Biochemist: The target is a Crp/Fnr family transcriptional regulator from Pseudomonadota, possibly just one domain: MPTDESRLLELFNELNEADRHALIRYAEFLAGRPVAGLPQPQAAAPAEPVLPETPKPIPRPESESVIKAVKRLSESYYMLDKNKLLNETSPLVTEHVMYGKAAEEVIDRLETVFEEHYQAYLERWS

The starting nanobody, numbered sequentially along its chain, is: QVQLQESGGGLVQAGGSLRLSCAGSGRTSSIYEMAWFRQAPGKEREFVSSISMDDDTTVYRDSVKGRFTIARDNAANAVYLQMNSLKPEDTAVYYCAAGISPTMRAYWGQGTQVTVSS

Modelled complex:
């Protein structure tokens, strides 16, 4: 399996020399190493982003199962609270699995549910 | 340090168009996202649109979808907001913001006034 180290080296080898130096300086900062003339950084919990996170652009396949669509939409909208989404997505999955509603119709509704929750997420940023 | 300067605001009649620009200067290589916010008198500042510097993913508040378009200039540290079909409700001071990694800080411009008359 590719590792984080393996992926990092691939990216590093693709960078020009100036960007390689920038990457090293950033890595030193994250590792808590002192930057010349500055206090040592404190270990801190990850900060919440100060601007809204954007969905990952994962294209909808021409054909996919309802379960795969939920996985794809959850990955795209990774910033959303999965517990709140479950209340609205579970009945939609049930319409397909138990009552035979067409997958495309259920997936269209799932996309609407995720987008509505994303709009509510955006409203927290004021 | 990042400095942001908005321009392009003004007075326009309802149904009209304006194009806002935001130019960034300074240490702009750490910007992961650029966004537009607006604030009408007596209201809280609200998100309008954003663009990711990583993959150019754009996001819009529902009330501006289909009317506003955010884009960036390939050659510059700049974004612009094309605003079409303007409504009086769009009247506000529009602010450009840049999100900076790794500090997760936001830098804000000074704002540009947009006034839409009926």

Structural biologist: The structures and effects on binding are a model's predictions, presumably reasonable but not measured.

Biochemist: In the first trial, the binder's glutamate 33 goes to aspartate and alanine 98 to isoleucine. Is predicted binding better, worse or the same?

Structural biologist: Far worse. In the starting design, our reference, Glu33 in CDR1 rests against target Leu51, which Ala98 in CDR3 only grazes. The variant has no reliable placement. Aspartate may be too short, or isoleucine too bulky.

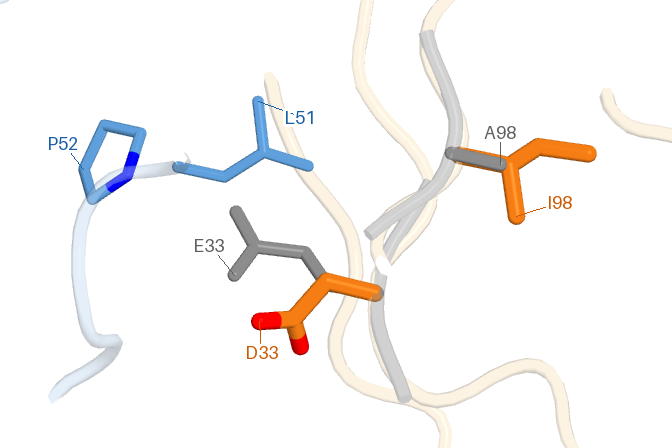
Glutamate 33 to aspartate and alanine 98 to isoleucine by Leu51 and Pro52, with old side chains gray, new ones orange and target residues blue. Each close-up shows one of several predicted models, with close polar atoms joined by dashes; the text goes by what most predictions agree on, which may be fewer bonds.

Biochemist: Would it be expected to bind better or worse after serine 52 to lysine and valine 59 to alanine?

Structural biologist: Worse, apparently. Both are in CDR2: Ser52 brushes target Thr54, while Val59 nestles against the target's Thr54, Tyr118 and Leu122. The new pose is uncertain, but alanine would cover less of that largely hydrophobic patch.

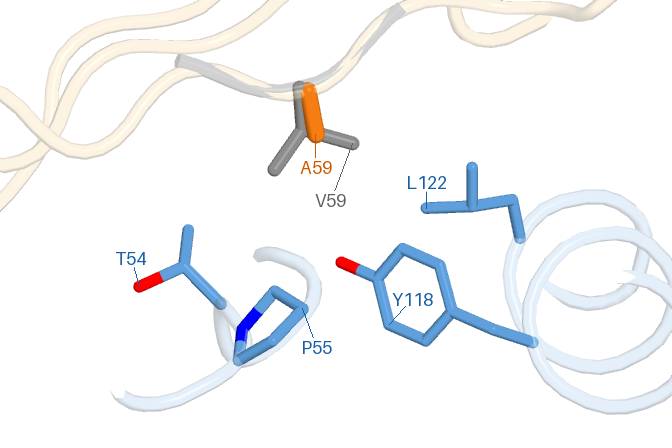
Valine 59 to alanine, with target Thr54, Tyr118 and Leu122.

Biochemist: Is a variant with aspartate 55 to methionine, valine 59 to phenylalanine and glycine 99 to serine a worse predicted binder?

Structural biologist: Yes, much worse, with no dependable pose. In the reference, CDR2's Asp55 lies against target Pro57, and CDR3's Gly99 skims target Leu51. Phenylalanine might overfill Val59's space, though any of the three could be responsible.

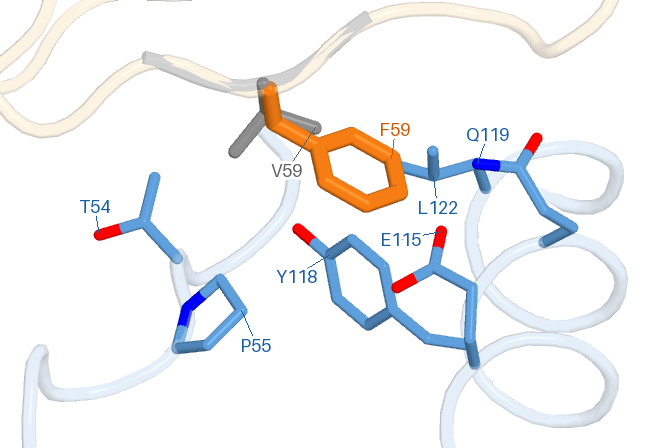
Valine 59 to phenylalanine, with target Thr54, Tyr118 and Leu122.

Biochemist: Judge glutamate 33 to aspartate with arginine 105 to lysine: does predicted binding drop?

Structural biologist: Yes, steeply, and the model cannot settle on a complex. Arg105 in CDR3 hardly meets target Val50, and lysine keeps its charge. Suspicion therefore falls again on aspartate's shorter reach toward target Leu51.

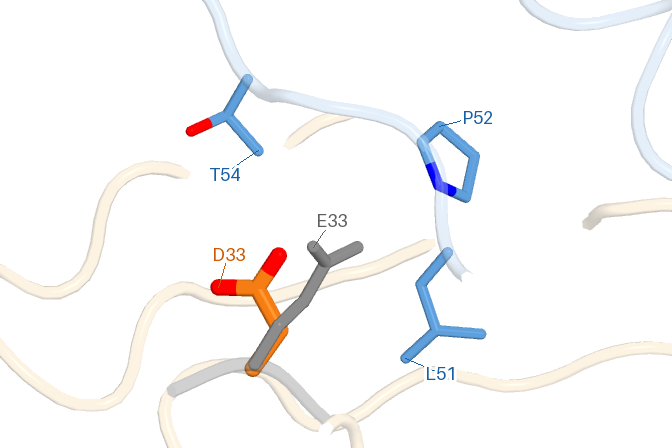
Glutamate 33 to aspartate, with target Leu51 and Pro52.

Biochemist: With glutamate 33 to methionine and serine 52 to tyrosine, does it retain less predicted affinity?

Structural biologist: Yes, far less, and its placement is unclear. Methionine keeps the length to reach target Leu51 but lacks a polar tip, while tyrosine may crowd target Thr54. I cannot separate the two.

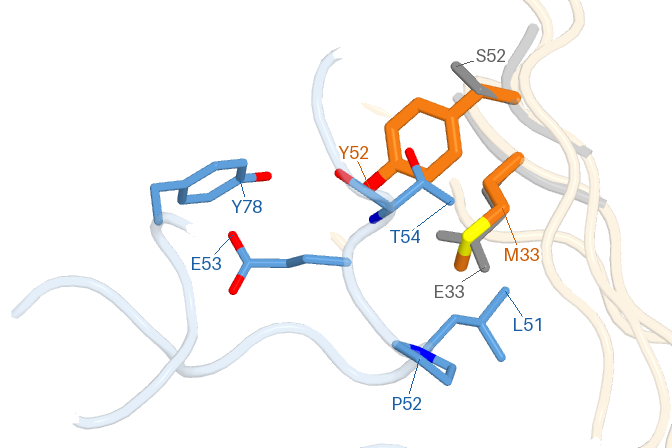
Glutamate 33 to methionine and serine 52 to tyrosine, with target Leu51 and Thr54.

Biochemist: How does the prediction for valine 59 to threonine and proline 102 to aspartate compare with the reference?

Structural biologist: It is far worse, with no trustworthy pose. Threonine has valine's shape but would bring a hydroxyl to the patch around target Tyr118 and Leu122. Pro102 has no lasting target contact, although replacing it could reshape CDR3.

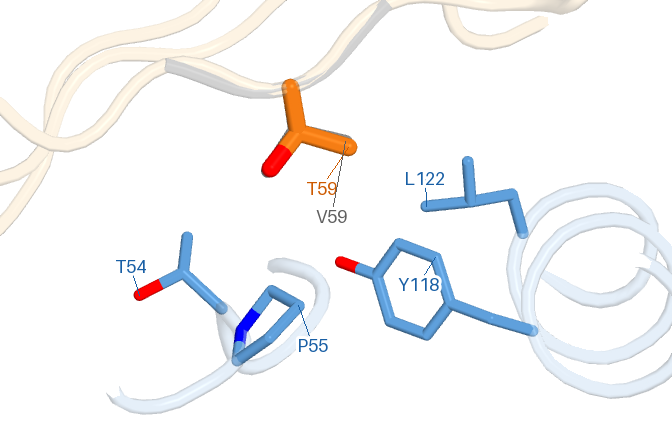
Valine 59 to threonine, with target Tyr118 and Leu122.

Biochemist: Would modelled binding be better or worse after serine 52 to histidine and valine 59 to leucine?

Structural biologist: Much worse, and the new contacts cannot be trusted. Both original residues face target Thr54, so enlarging them together may crowd it. Leucine stays hydrophobic, but branches differently from valine.

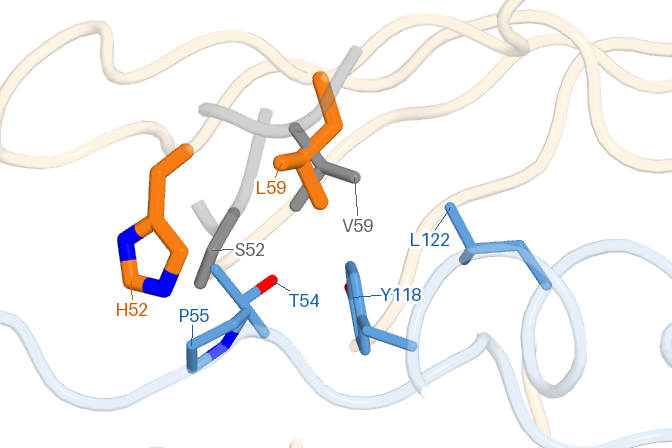
Serine 52 to histidine and valine 59 to leucine, with target Thr54, Tyr118 and Leu122.

Biochemist: Is the variant with glutamate 33 to glutamine and alanine 106 to proline predicted to bind worse?

Structural biologist: No, better, and it becomes the reference. Gln33 keeps the contact with target Leu51 and adds a hydrogen bond to the backbone of target Pro52. Its amide can donate one, which a charged glutamate cannot. In CDR3, Ala106 meets target Val50, whereas Pro106 covers Leu51 too. The binder's Phe37 and Arg45 also pick up target Ser126, while its Asp55 leaves target Pro57. Either change could account for the gain.

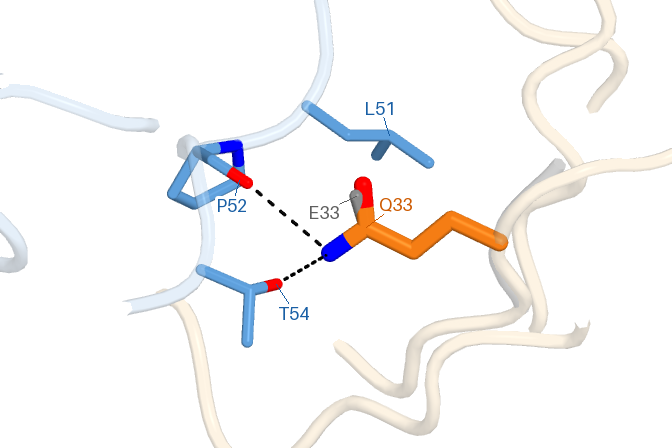
Glutamate 33 to glutamine, with target Leu51 and Pro52.

Biochemist: Judge serine 52 to leucine with serine 101 to arginine: does computed binding drop?

Structural biologist: No, it climbs, and both are carried forward. Ser52 has no persistent contact in the reference, but Leu52 settles against target Thr54, plausibly suiting its methyl group. Position 101 in CDR3 makes no stable contact either way, so leucine is the likelier contributor, though it is not tested alone.

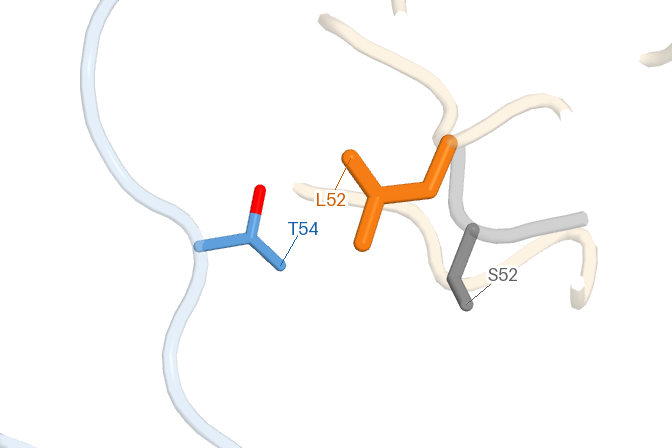
Serine 52 to leucine, with target Thr54.

Biochemist: Does proline 102 to glutamine with arginine 105 to phenylalanine leave less predicted affinity?

Structural biologist: Yes, far less, with no convincing pose. Pro102 has no regular partner and Arg105 only grazes target Val50, so the contacts don't explain the loss.

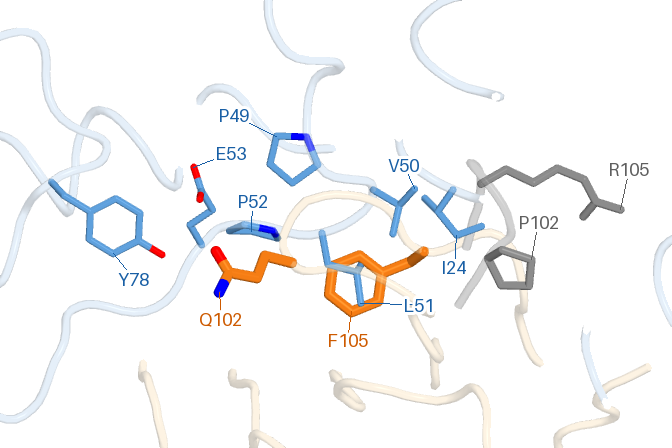
Proline 102 to glutamine and arginine 105 to phenylalanine, with target Pro49, Val50 and Leu51.

Biochemist: Take threonine 57 to phenylalanine, threonine 103 to glutamate and proline 106 to phenylalanine. Is the prediction better, worse or the same?

Structural biologist: Far worse, and the docking is unresolved. In the reference, CDR2's Thr57 sits against target Thr54, CDR3's Thr103 brushes target Val50, and Pro106 covers Val50 and Leu51. The rings may be too large, or the charge unwelcome beside valine.

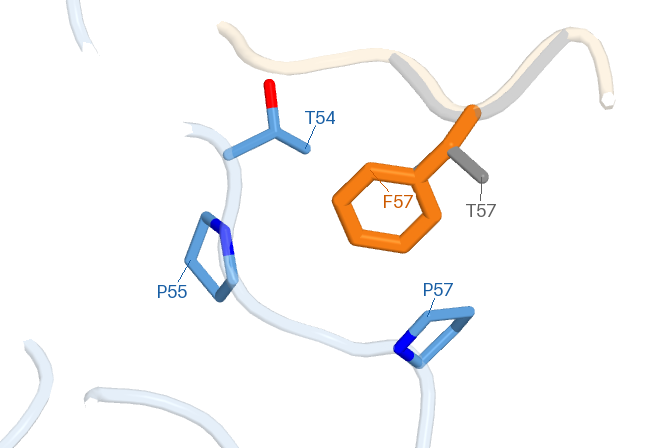
Threonine 57 to phenylalanine, with target Thr54, Pro55 and Pro57.

Biochemist: Should it bind better or worse after glutamine 33 to glutamate and threonine 103 to phenylalanine?

Structural biologist: Far worse, by prediction, with no firm pose. Glutamate would presumably forfeit the hydrogen bond to target Pro52. Yet the starting design docks with Glu33, so the ring near target Val50 may share the blame.

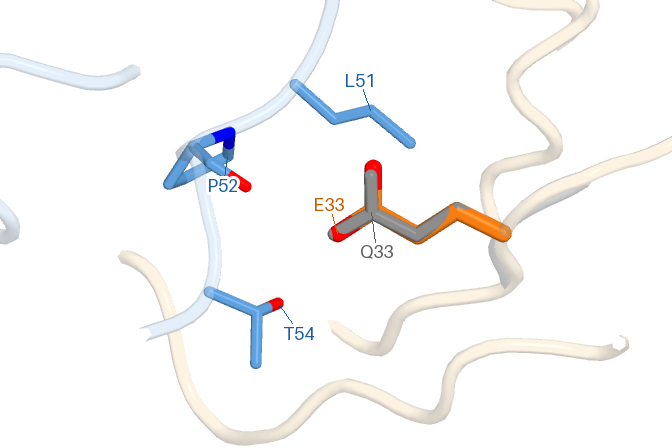
Glutamine 33 to glutamate, with target Leu51 and Pro52.

Biochemist: Is serine 50 to histidine with alanine 97 to glutamate worse for predicted binding?

Structural biologist: Yes, by a wide margin, and no clear complex emerges. Ser50 in CDR2 just reaches target Thr54, as Ala97 in CDR3 does target Leu51. These small residues may leave needed room, and burying a charge beside leucine would be costly.

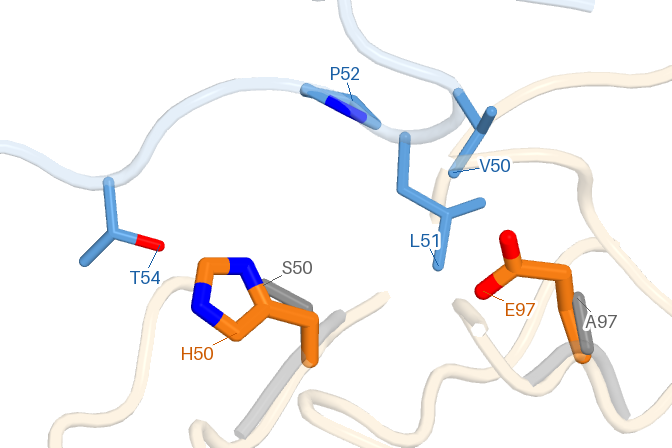
Serine 50 to histidine and alanine 97 to glutamate, with target Leu51 and Thr54.

Biochemist: Judge tyrosine 32 to histidine with threonine 103 to valine: does expected binding drop?

Structural biologist: No, it holds about steady, and the reference stays. Position 32 in CDR1 loses a faint contact with target Val50. Val103 brushes Val50 as threonine does, and also target Asp19, while the binder's Ala35 slips off target Leu51. Both changed positions seem peripheral.

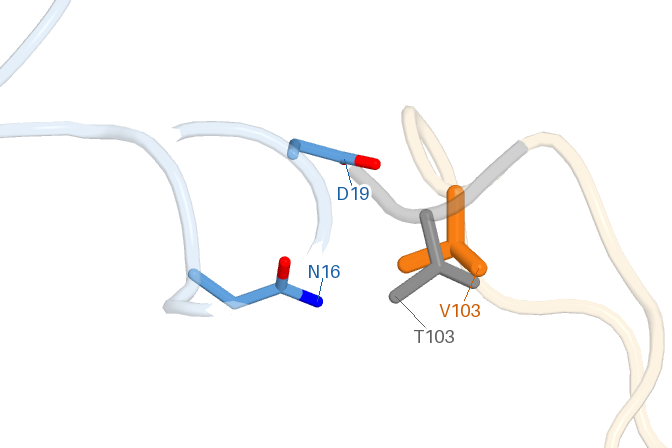
Threonine 103 to valine, with target Asn16 and Asp19.

Biochemist: With threonine 57 to leucine, glycine 99 to alanine and proline 102 to glycine, does it retain less predicted affinity?

Structural biologist: No, it holds more, and all three are kept. Leu57 maintains the contact with target Thr54 and extends to target Pro57. Where Gly99 skims the target's Val50 and Leu51, Ala99 sets a methyl group against Leu51. Position 102 still has no steady partner, and the binder's Val59 loses target Leu122. Added hydrophobic packing probably helps, but no single change can take the credit.

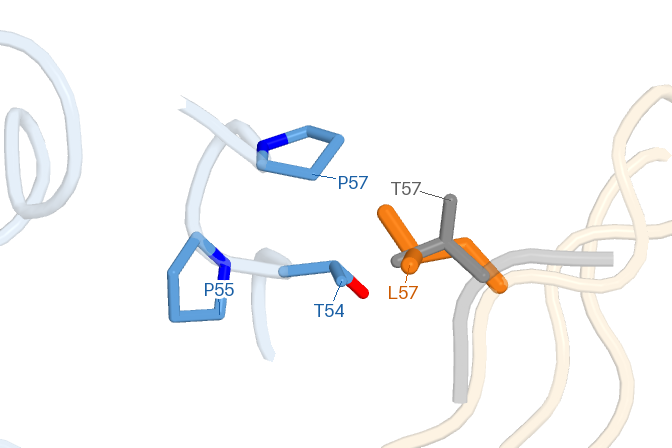
Threonine 57 to leucine, with target Thr54 and Pro57.

Biochemist: Which design comes out best overall?

Structural biologist: That one, predicted to bind far better than the start, with a confidently modelled interface: QVQLQESGGGLVQAGGSLRLSCAGSGRTSSIYQMAWFRQAPGKEREFVSSILMDDDLTVYRDSVKGRFTIARDNAANAVYLQMNSLKPEDTAVYYCAAAIRGTMRPYWGQGTQVTVSS

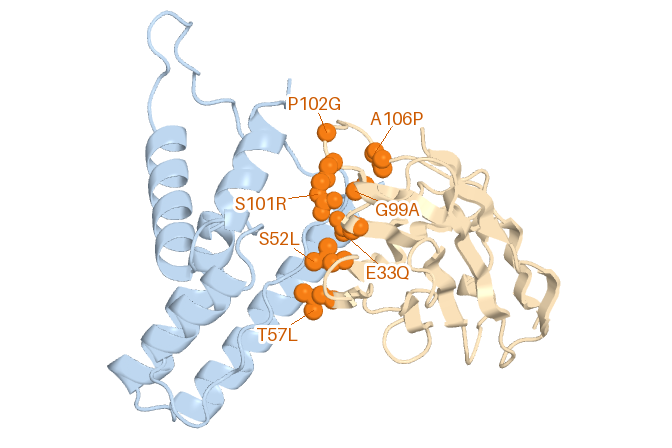
The final complex, target pale blue and binder pale orange, with side chains that differ from the start as orange spheres.

Biochemist: What does this target want from a binder?

Structural biologist: The predictions favor close, mostly hydrophobic packing along its loop from Leu51 to Pro57. The binder's Ala35, Phe37, Ala99 and Pro106 surround target Leu51, joined by Gln33, whose amide reaches the backbone of target Pro52. Leucines at binder positions 52 and 57 cover target Thr54, and compact Val59 spans Thr54 and Tyr118.

The framework matters too, though these residues are never varied. Its Phe47 meets the target's Pro52 and Leu122, and its Phe37 the target's Trp125 and Ser126. On the target's helix, Gln119 hydrogen bonds with the binder's Tyr60 backbone and Asp62, and Glu115 forms a salt bridge with binder Lys65, despite the like charge of Asp62 nearby.

The predictions disfavor variants that replace Val59, put aspartate or methionine at 33, or bring aromatic rings to 50, 52, 57, 103, 105 or 106. Those changes always come with others, so the warnings apply most firmly to the combinations tried.